Substitutions in a minibinder against ribosomal protein bL17

The target is large ribosomal subunit protein bL17 from the Parcubacteria group.

Target sequence: MKHGIKQRKFGRVTKQRTALLRSLAISLIKHEKIETTEAKAKELRPYVEKLITRAKTNSVFSHRILMSRIGGSNKDVVSKLIKEIGPRYIDRKGGYTRITKITHRASDASKMAIIELV

Starting binder sequence: QNVEAAFAPFSKKNRKQMLIYYNYFANVARLDNDKGRRVIKTFAKLLKERGEKEIAKVLLKAMRDKLRELAAQ

The predicted pose of the binder on its target:
Amino acid sequence: MKHGIKQRKFGRVTKQRTALLRSLAISLIKHEKIETTEAKAKELRPYVEKLITRAKTNSVFSHRILMSRIGGSNKDVVSKLIKEIGPRYIDRKGGYTRITKITHRASDASKMAIIELV
Amino acid sequence: QNVEAAFAPFSKKNRKQMLIYYNYFANVARLDNDKGRRVIKTFAKLLKERGEKEIAKVLLKAMRDKLRELAAQ
């Protein structure tokens, strides 16, 4: 049991948020273009770009990290990161994704966006 | 396999680029020959899109030779 003061901060990752980001990242890597809310796209971008940068490092340790974060039933996604996406962006220093704003969703007026690999 | 000799005729900038690509390939190929083969295809596409004909000729040959060497172990 904790005895200290628990500090709360904006942007603290929760289990639900981490699972959502992982699912969106898997989708983006598979399809290379997805539609989601603008807020989710902006949050997803640094997460997926970190995965791509790790794929480019291309060490046994990097492979283990990618499997740990994405793995399980998604070995094909990790494989795609290593054999296709990493080499594709080998010379790029970040900025592997583009976010394009689109019309608001009619049902709830959510700001929507497309996030895609460049 | 002496990729340094094969890359020597190129500029310093091009040699650095070729070594980065080759080392990426080699690390993948040592772990998984089939993934290594697919990395070669990815780099071939990239180099063709950039019009890097001379780099592609030398670099892809070095990668294919290394893959053949690894498969023969």

Every structure and binding change described here is a computational prediction, not an experimental observation.

Problem: What does Lys35Ala, in helix 3 of the starting binder, do?

Solution: Predicted binding is essentially unchanged. Lys35 rests against the target's Ser79, whereas alanine touches the target's Lys83, so the long, charged side chain seems dispensable. The starting design remains the running best.

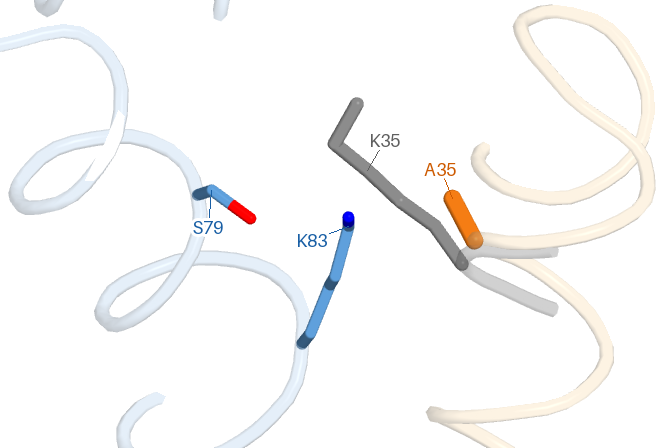
Lys35Ala, with the old side chain in gray, the new one in orange, and target residues Ser79 and Lys83 in blue. Each close-up shows one of several predicted models, with close polar atoms joined by dashes; the discussion ignores those that don't recur across predictions.

Problem: How do Tyr21Glu in helix 2 and Phe43Val in helix 3 fare together?

Solution: The pair comes out far behind in the prediction. Tyr21 lies against the target's Ile90 and hydrogen-bonds to its Asp91, while Phe43 covers its Pro87 and Ile90. The variant cannot be placed reliably. Losing both rings and bringing an acid near Asp91 could each hurt, but this step cannot separate the causes.

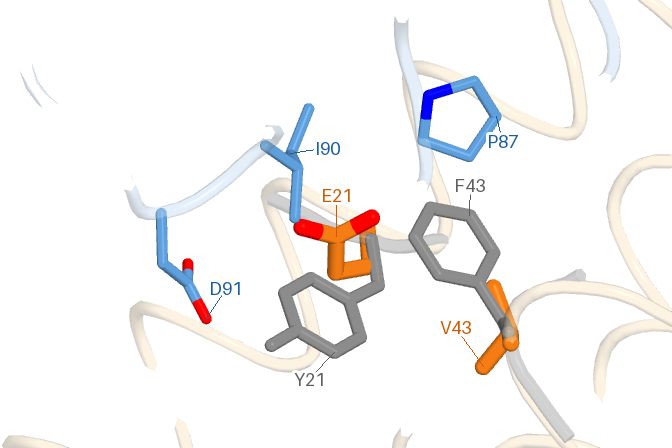
Tyr21Glu and Phe43Val overlaid on the earlier pose, with target Pro87, Ile90 and Asp91.

Problem: What follows from Leu46Tyr, in helix 3?

Solution: It is predicted to diminish binding greatly. Leu46 only grazes the target's Pro87, Arg88 and Ile90, and with tyrosine the binder's position becomes uncertain. Perhaps this edge of the interface lacks room for a rigid ring.

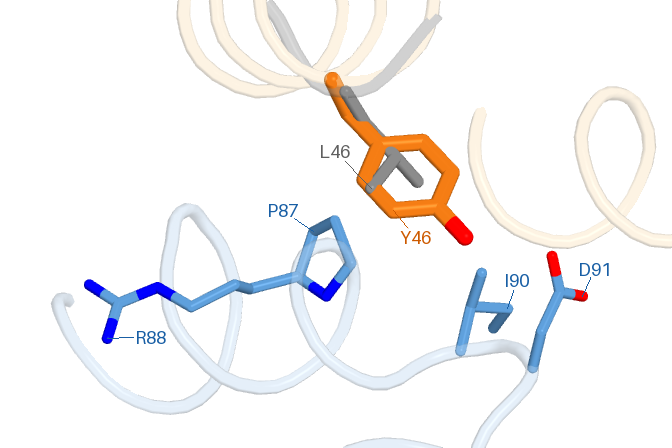
Leu46Tyr overlaid on the earlier pose, with target Pro87, Arg88, Ile90 and Asp91.

Problem: What is the effect of Ala71Glu, in helix 4?

Solution: The prediction stays about level. Neither residue makes lasting contact with the target, which probably explains why the added charge matters so little. The substitution is not kept.

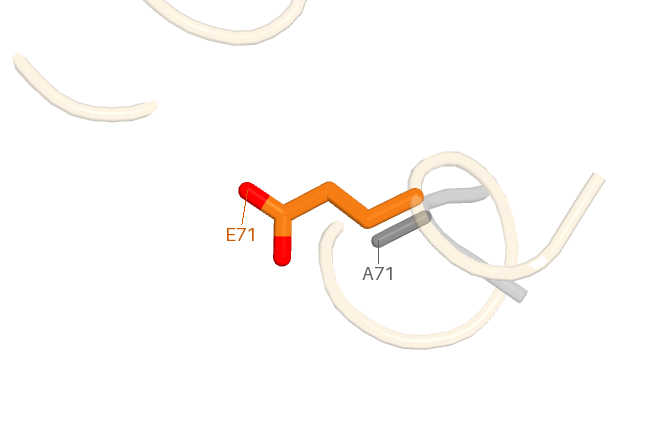
Ala71Glu, with no target residue close enough to draw.

Problem: What if Tyr24Thr in helix 2 is paired with Arg38Tyr in helix 3?

Solution: This variant is expected to be a much weaker binder. Tyr24 nestles among the target's Lys56, Asn58, Gly86, Pro87 and Ile90, with hydrogen bonds to Asn58 and the backbone of Ile82. Arg38 leans on the target's Lys83. No dependable complex emerges for the variant. Threonine seems too short to fill the tyrosine's place, although either substitution may contribute.

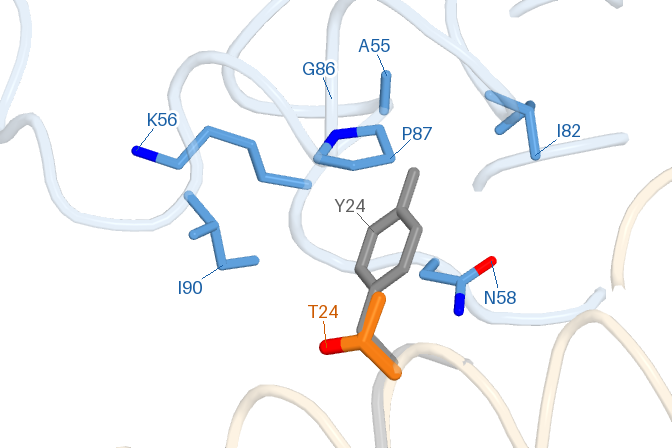
Tyr24Thr overlaid on the earlier pose, with target Ala55, Lys56, Asn58, Ile82, Gly86, Pro87 and Ile90.

Problem: Where do Asn27Thr in helix 2 and Phe43Met in helix 3 leave the design?

Solution: The predicted effect is strongly negative. Beforehand, Asn27 brushes the target's Asn58 and Phe43 sits on its Pro87 and Ile90; afterwards, the contacts are uncertain. Flexible methionine may be a poor replacement for a flat ring, but its effect is not isolated.

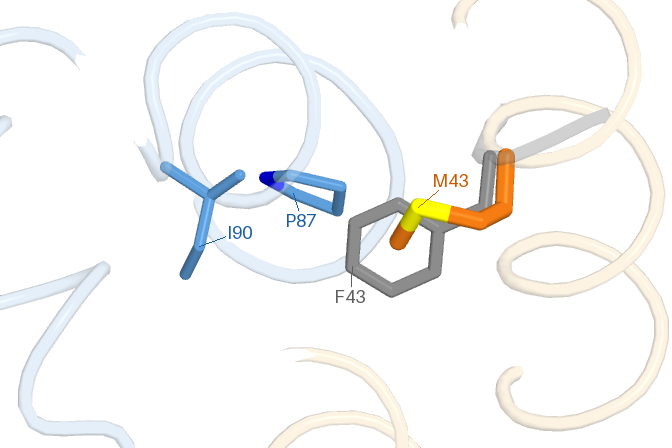
Phe43Met overlaid on the earlier pose, with target Pro87 and Ile90.

Problem: How does the binder respond to Arg50Pro, in helix 3?

Solution: Predicted binding is sharply reduced. Arg50 forms a salt bridge with the target's Asp91, and the variant has no trustworthy placement. Proline removes the charge and tends to disrupt helices, and either could account for the loss.

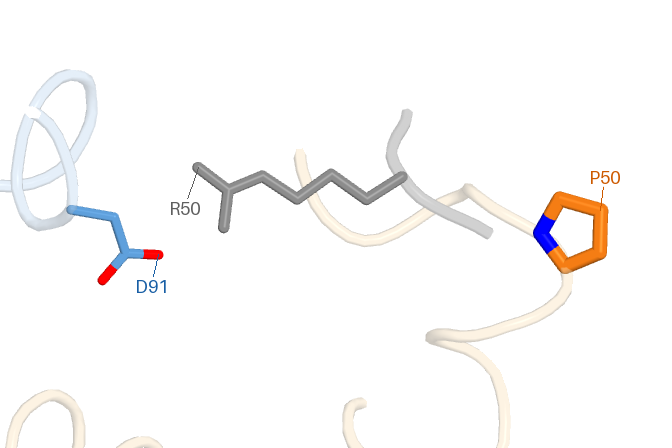
Arg50Pro overlaid on the earlier pose, with target Asp91.

Problem: What does Tyr21Met do on its own?

Solution: It falls far behind in the prediction. Methionine has neither the ring that meets the target's Ile90 nor the hydroxyl to bond with its Asp91, and the new arrangement is unresolved. Hydrophobic character alone appears insufficient here.

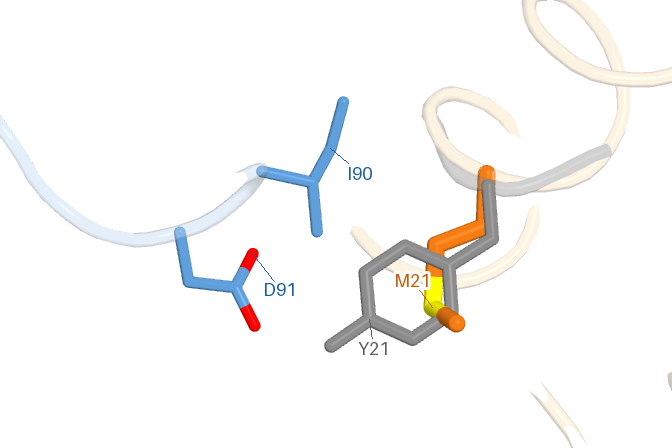
Tyr21Met overlaid on the earlier pose, with target Ile90 and Asp91.

Problem: And Tyr21His together with Arg50Ala?

Solution: A much weaker binder is expected. Both original residues engage the target's Asp91, by a hydrogen bond and a salt bridge respectively. Histidine is shorter than tyrosine and alanine is uncharged, so that hold may be lost, though the modelled complex is too uncertain to show it. The starting design is still the running best.

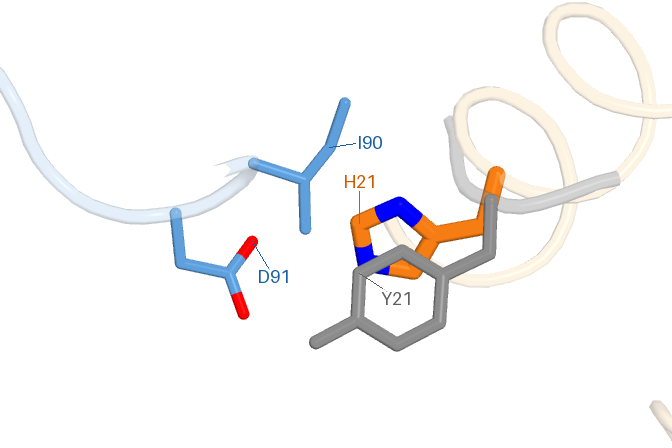
Tyr21His overlaid on the earlier pose, with target Ile90 and Asp91.

Problem: What comes of Arg38Ala with Lys45Arg, both in helix 3?

Solution: Predicted binding is improved, and this becomes the running best. Arg38 holds a positive charge close to the target's Lys83, whereas alanine keeps the contact without the charge. Lys45 has no stable partner, but Arg45 forms a salt bridge with the target's Glu84. Nearby, binder Lys35 and Leu46 settle against target Lys83 and Pro87 respectively, while binder Val39 leaves both. Less repulsion and a new attraction may both help, and neither can be credited alone.

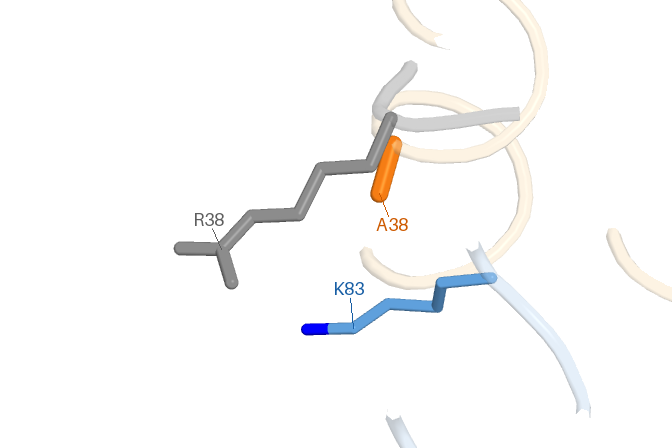
Arg38Ala beside target Lys83.

Problem: On this new background, what does Gln17Arg in helix 2 do?

Solution: It comes out ahead in the prediction and is carried forward. Gln17 hydrogen-bonds to the target's Asp91, yet arginine only skims that residue, so the contacts do not explain the gain. Longer-range attraction to the acid is one possibility.

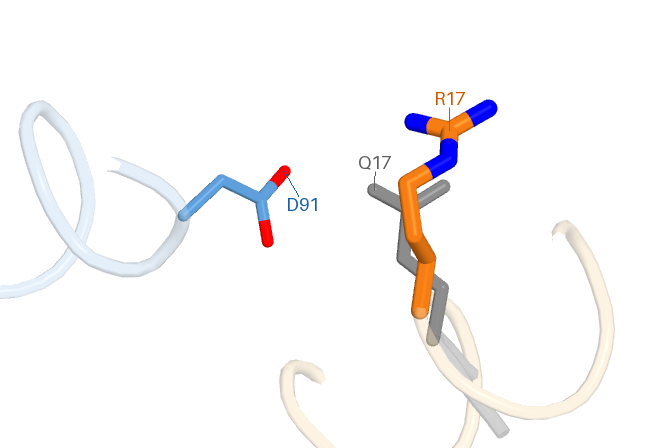
Gln17Arg beside target Asp91.

Problem: How does Leu46Lys compare with the running best?

Solution: The two are about even in the prediction, and leucine stays. Leu46 now lies against the target's Pro87 and Arg88, and lysine trades that packing for a hydrogen bond to the Arg88 backbone. Its flexibility may let it fit where tyrosine apparently does not.

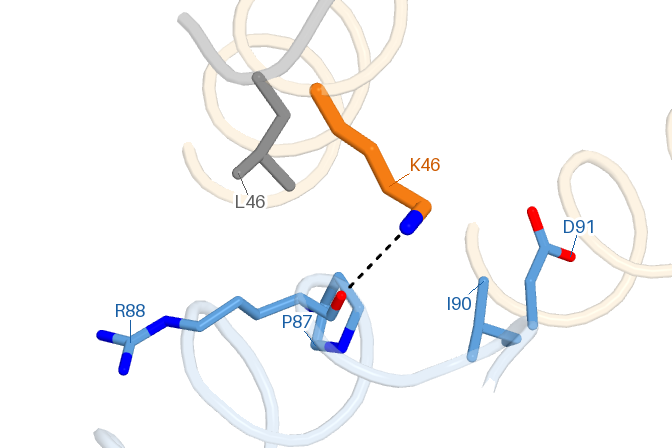
Leu46Lys with target Pro87, Arg88, Ile90 and Asp91.

Problem: What happens when Tyr24Phe accompanies Leu46Lys?

Solution: Predicted binding is reduced, and neither is kept. Lys46 again bonds to the backbone of the target's Arg88. Phe24 retains most of the ring's packing but loses contact with the target's Gly86, along with the hydrogen bonds to its Asn58 and Ile82. Since Leu46Lys alone is neutral, the missing hydroxyl is the likely cause.

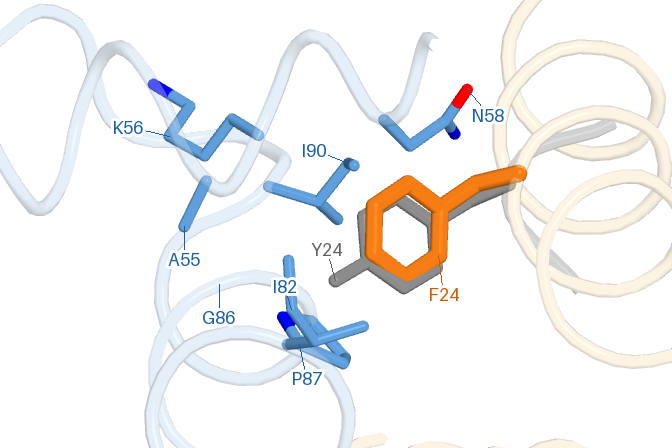
Tyr24Phe with target Ala55, Lys56, Asn58, Ile82, Gly86, Pro87 and Ile90.

Problem: What is the result of Phe43Leu by itself?

Solution: It is predicted to diminish binding severely. Leucine still reaches the target's Pro87 but no longer its Ile90, and a new salt bridge from binder Arg17 to target Asp91 does not compensate. The ring seems necessary to span both nonpolar residues, which also fits the steps involving valine and methionine here.

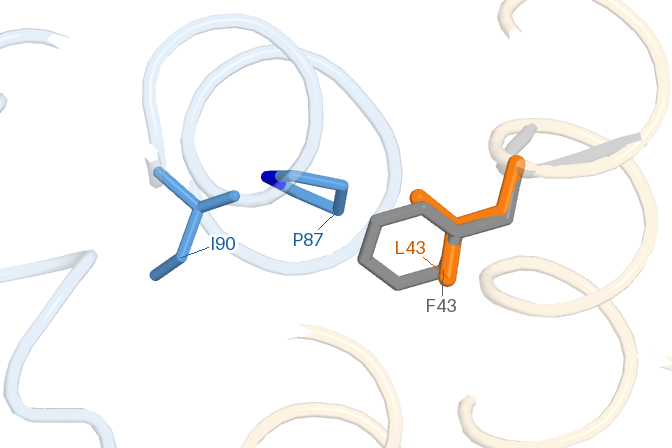
Phe43Leu with target Pro87 and Ile90.

Problem: What does Ile20Arg, in helix 2, change?

Solution: It is predicted to boost binding and joins the running best. Like isoleucine, arginine rests on the target's Ile90, but it also forms a salt bridge with the target's Asp91. A hydrocarbon stem with a charged tip appears well matched to a nonpolar residue beside an acid.

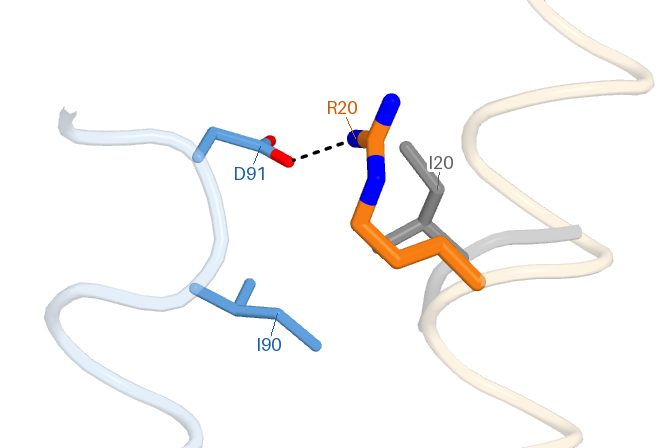
Ile20Arg with target Ile90 and Asp91.

Problem: How does Asn33Val, in helix 3, turn out?

Solution: Predicted binding hardly moves, so asparagine stays. Neither side chain engages the target consistently. Elsewhere, binder Tyr24 regains packing and a backbone hydrogen bond with target Asn58, while binder Leu31 loses touch with target His63, to no clear net effect.

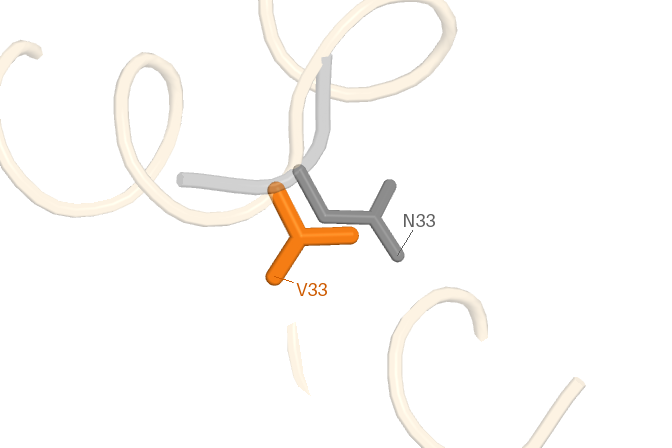
Asn33Val, with no target residue near enough to show.

Problem: What about Arg17Val, in helix 2?

Solution: The predicted effect is large and negative, so arginine stays. Both residues make only glancing contact with the target's Asp91. Binder Tyr24 gains packing on target Asn58 and binder Leu46 loses it on target Pro87, but these shifts do not clearly explain so large a drop. The lost positive charge and valine's low helix propensity are plausible reasons.

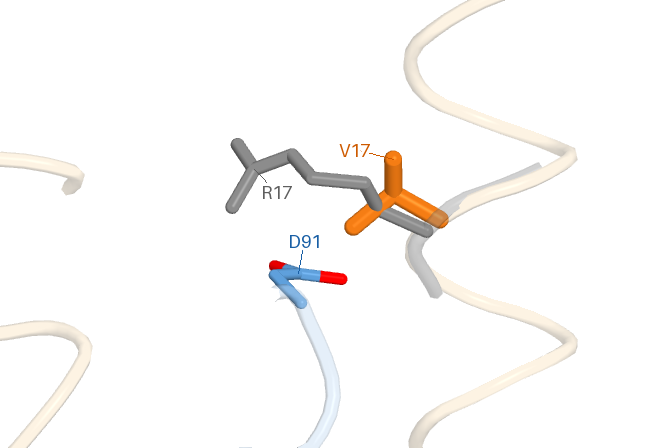
Arg17Val beside target Asp91.

The best design overall carries Gln17Arg, Ile20Arg, Arg38Ala and Lys45Arg. It is expected to be a much stronger binder than the start, and its interface is modelled with confidence.

Final binder sequence: QNVEAAFAPFSKKNRKRMLRYYNYFANVARLDNDKGRAVIKTFARLLKERGEKEIAKVLLKAMRDKLRELAAQ

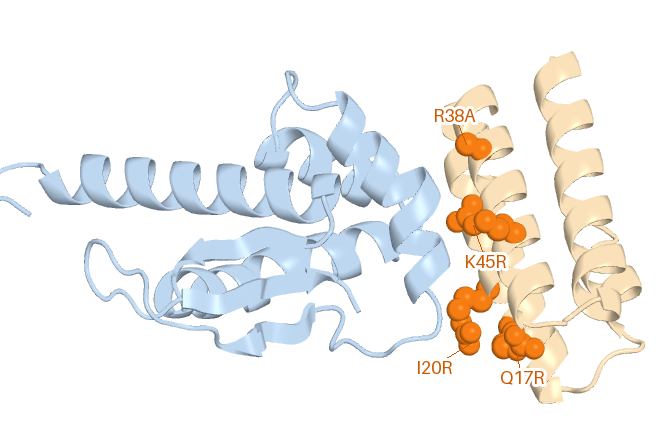
The whole final complex, with the target in pale blue, the binder in pale orange, and side chains that differ from the start as orange spheres.

The predictions favor a binder whose helices 2 and 3 set aromatic rings around the target's Pro87 and Ile90. On the binder, that means Phe43 to span both residues, Tyr24 to pack there and bond to the backbone of target Ile82, and Tyr21 to link target Ile90 and Asp91. Around this core, they favor positive charge facing the target's acids: binder Arg17 and Arg20 near Asp91, with Arg50 retained, and binder Arg45 near Glu84. That last choice is supported only in combination with a small, neutral Ala38 opposite the target's Lys83.

Binder positions 33, 35 and 71 tolerate the substitutions tried, and position 46 accepts leucine or lysine. The predictions argue against replacing the core rings, removing the hydroxyl of Tyr24, or placing tyrosine at 46, valine at 17 or proline at 50.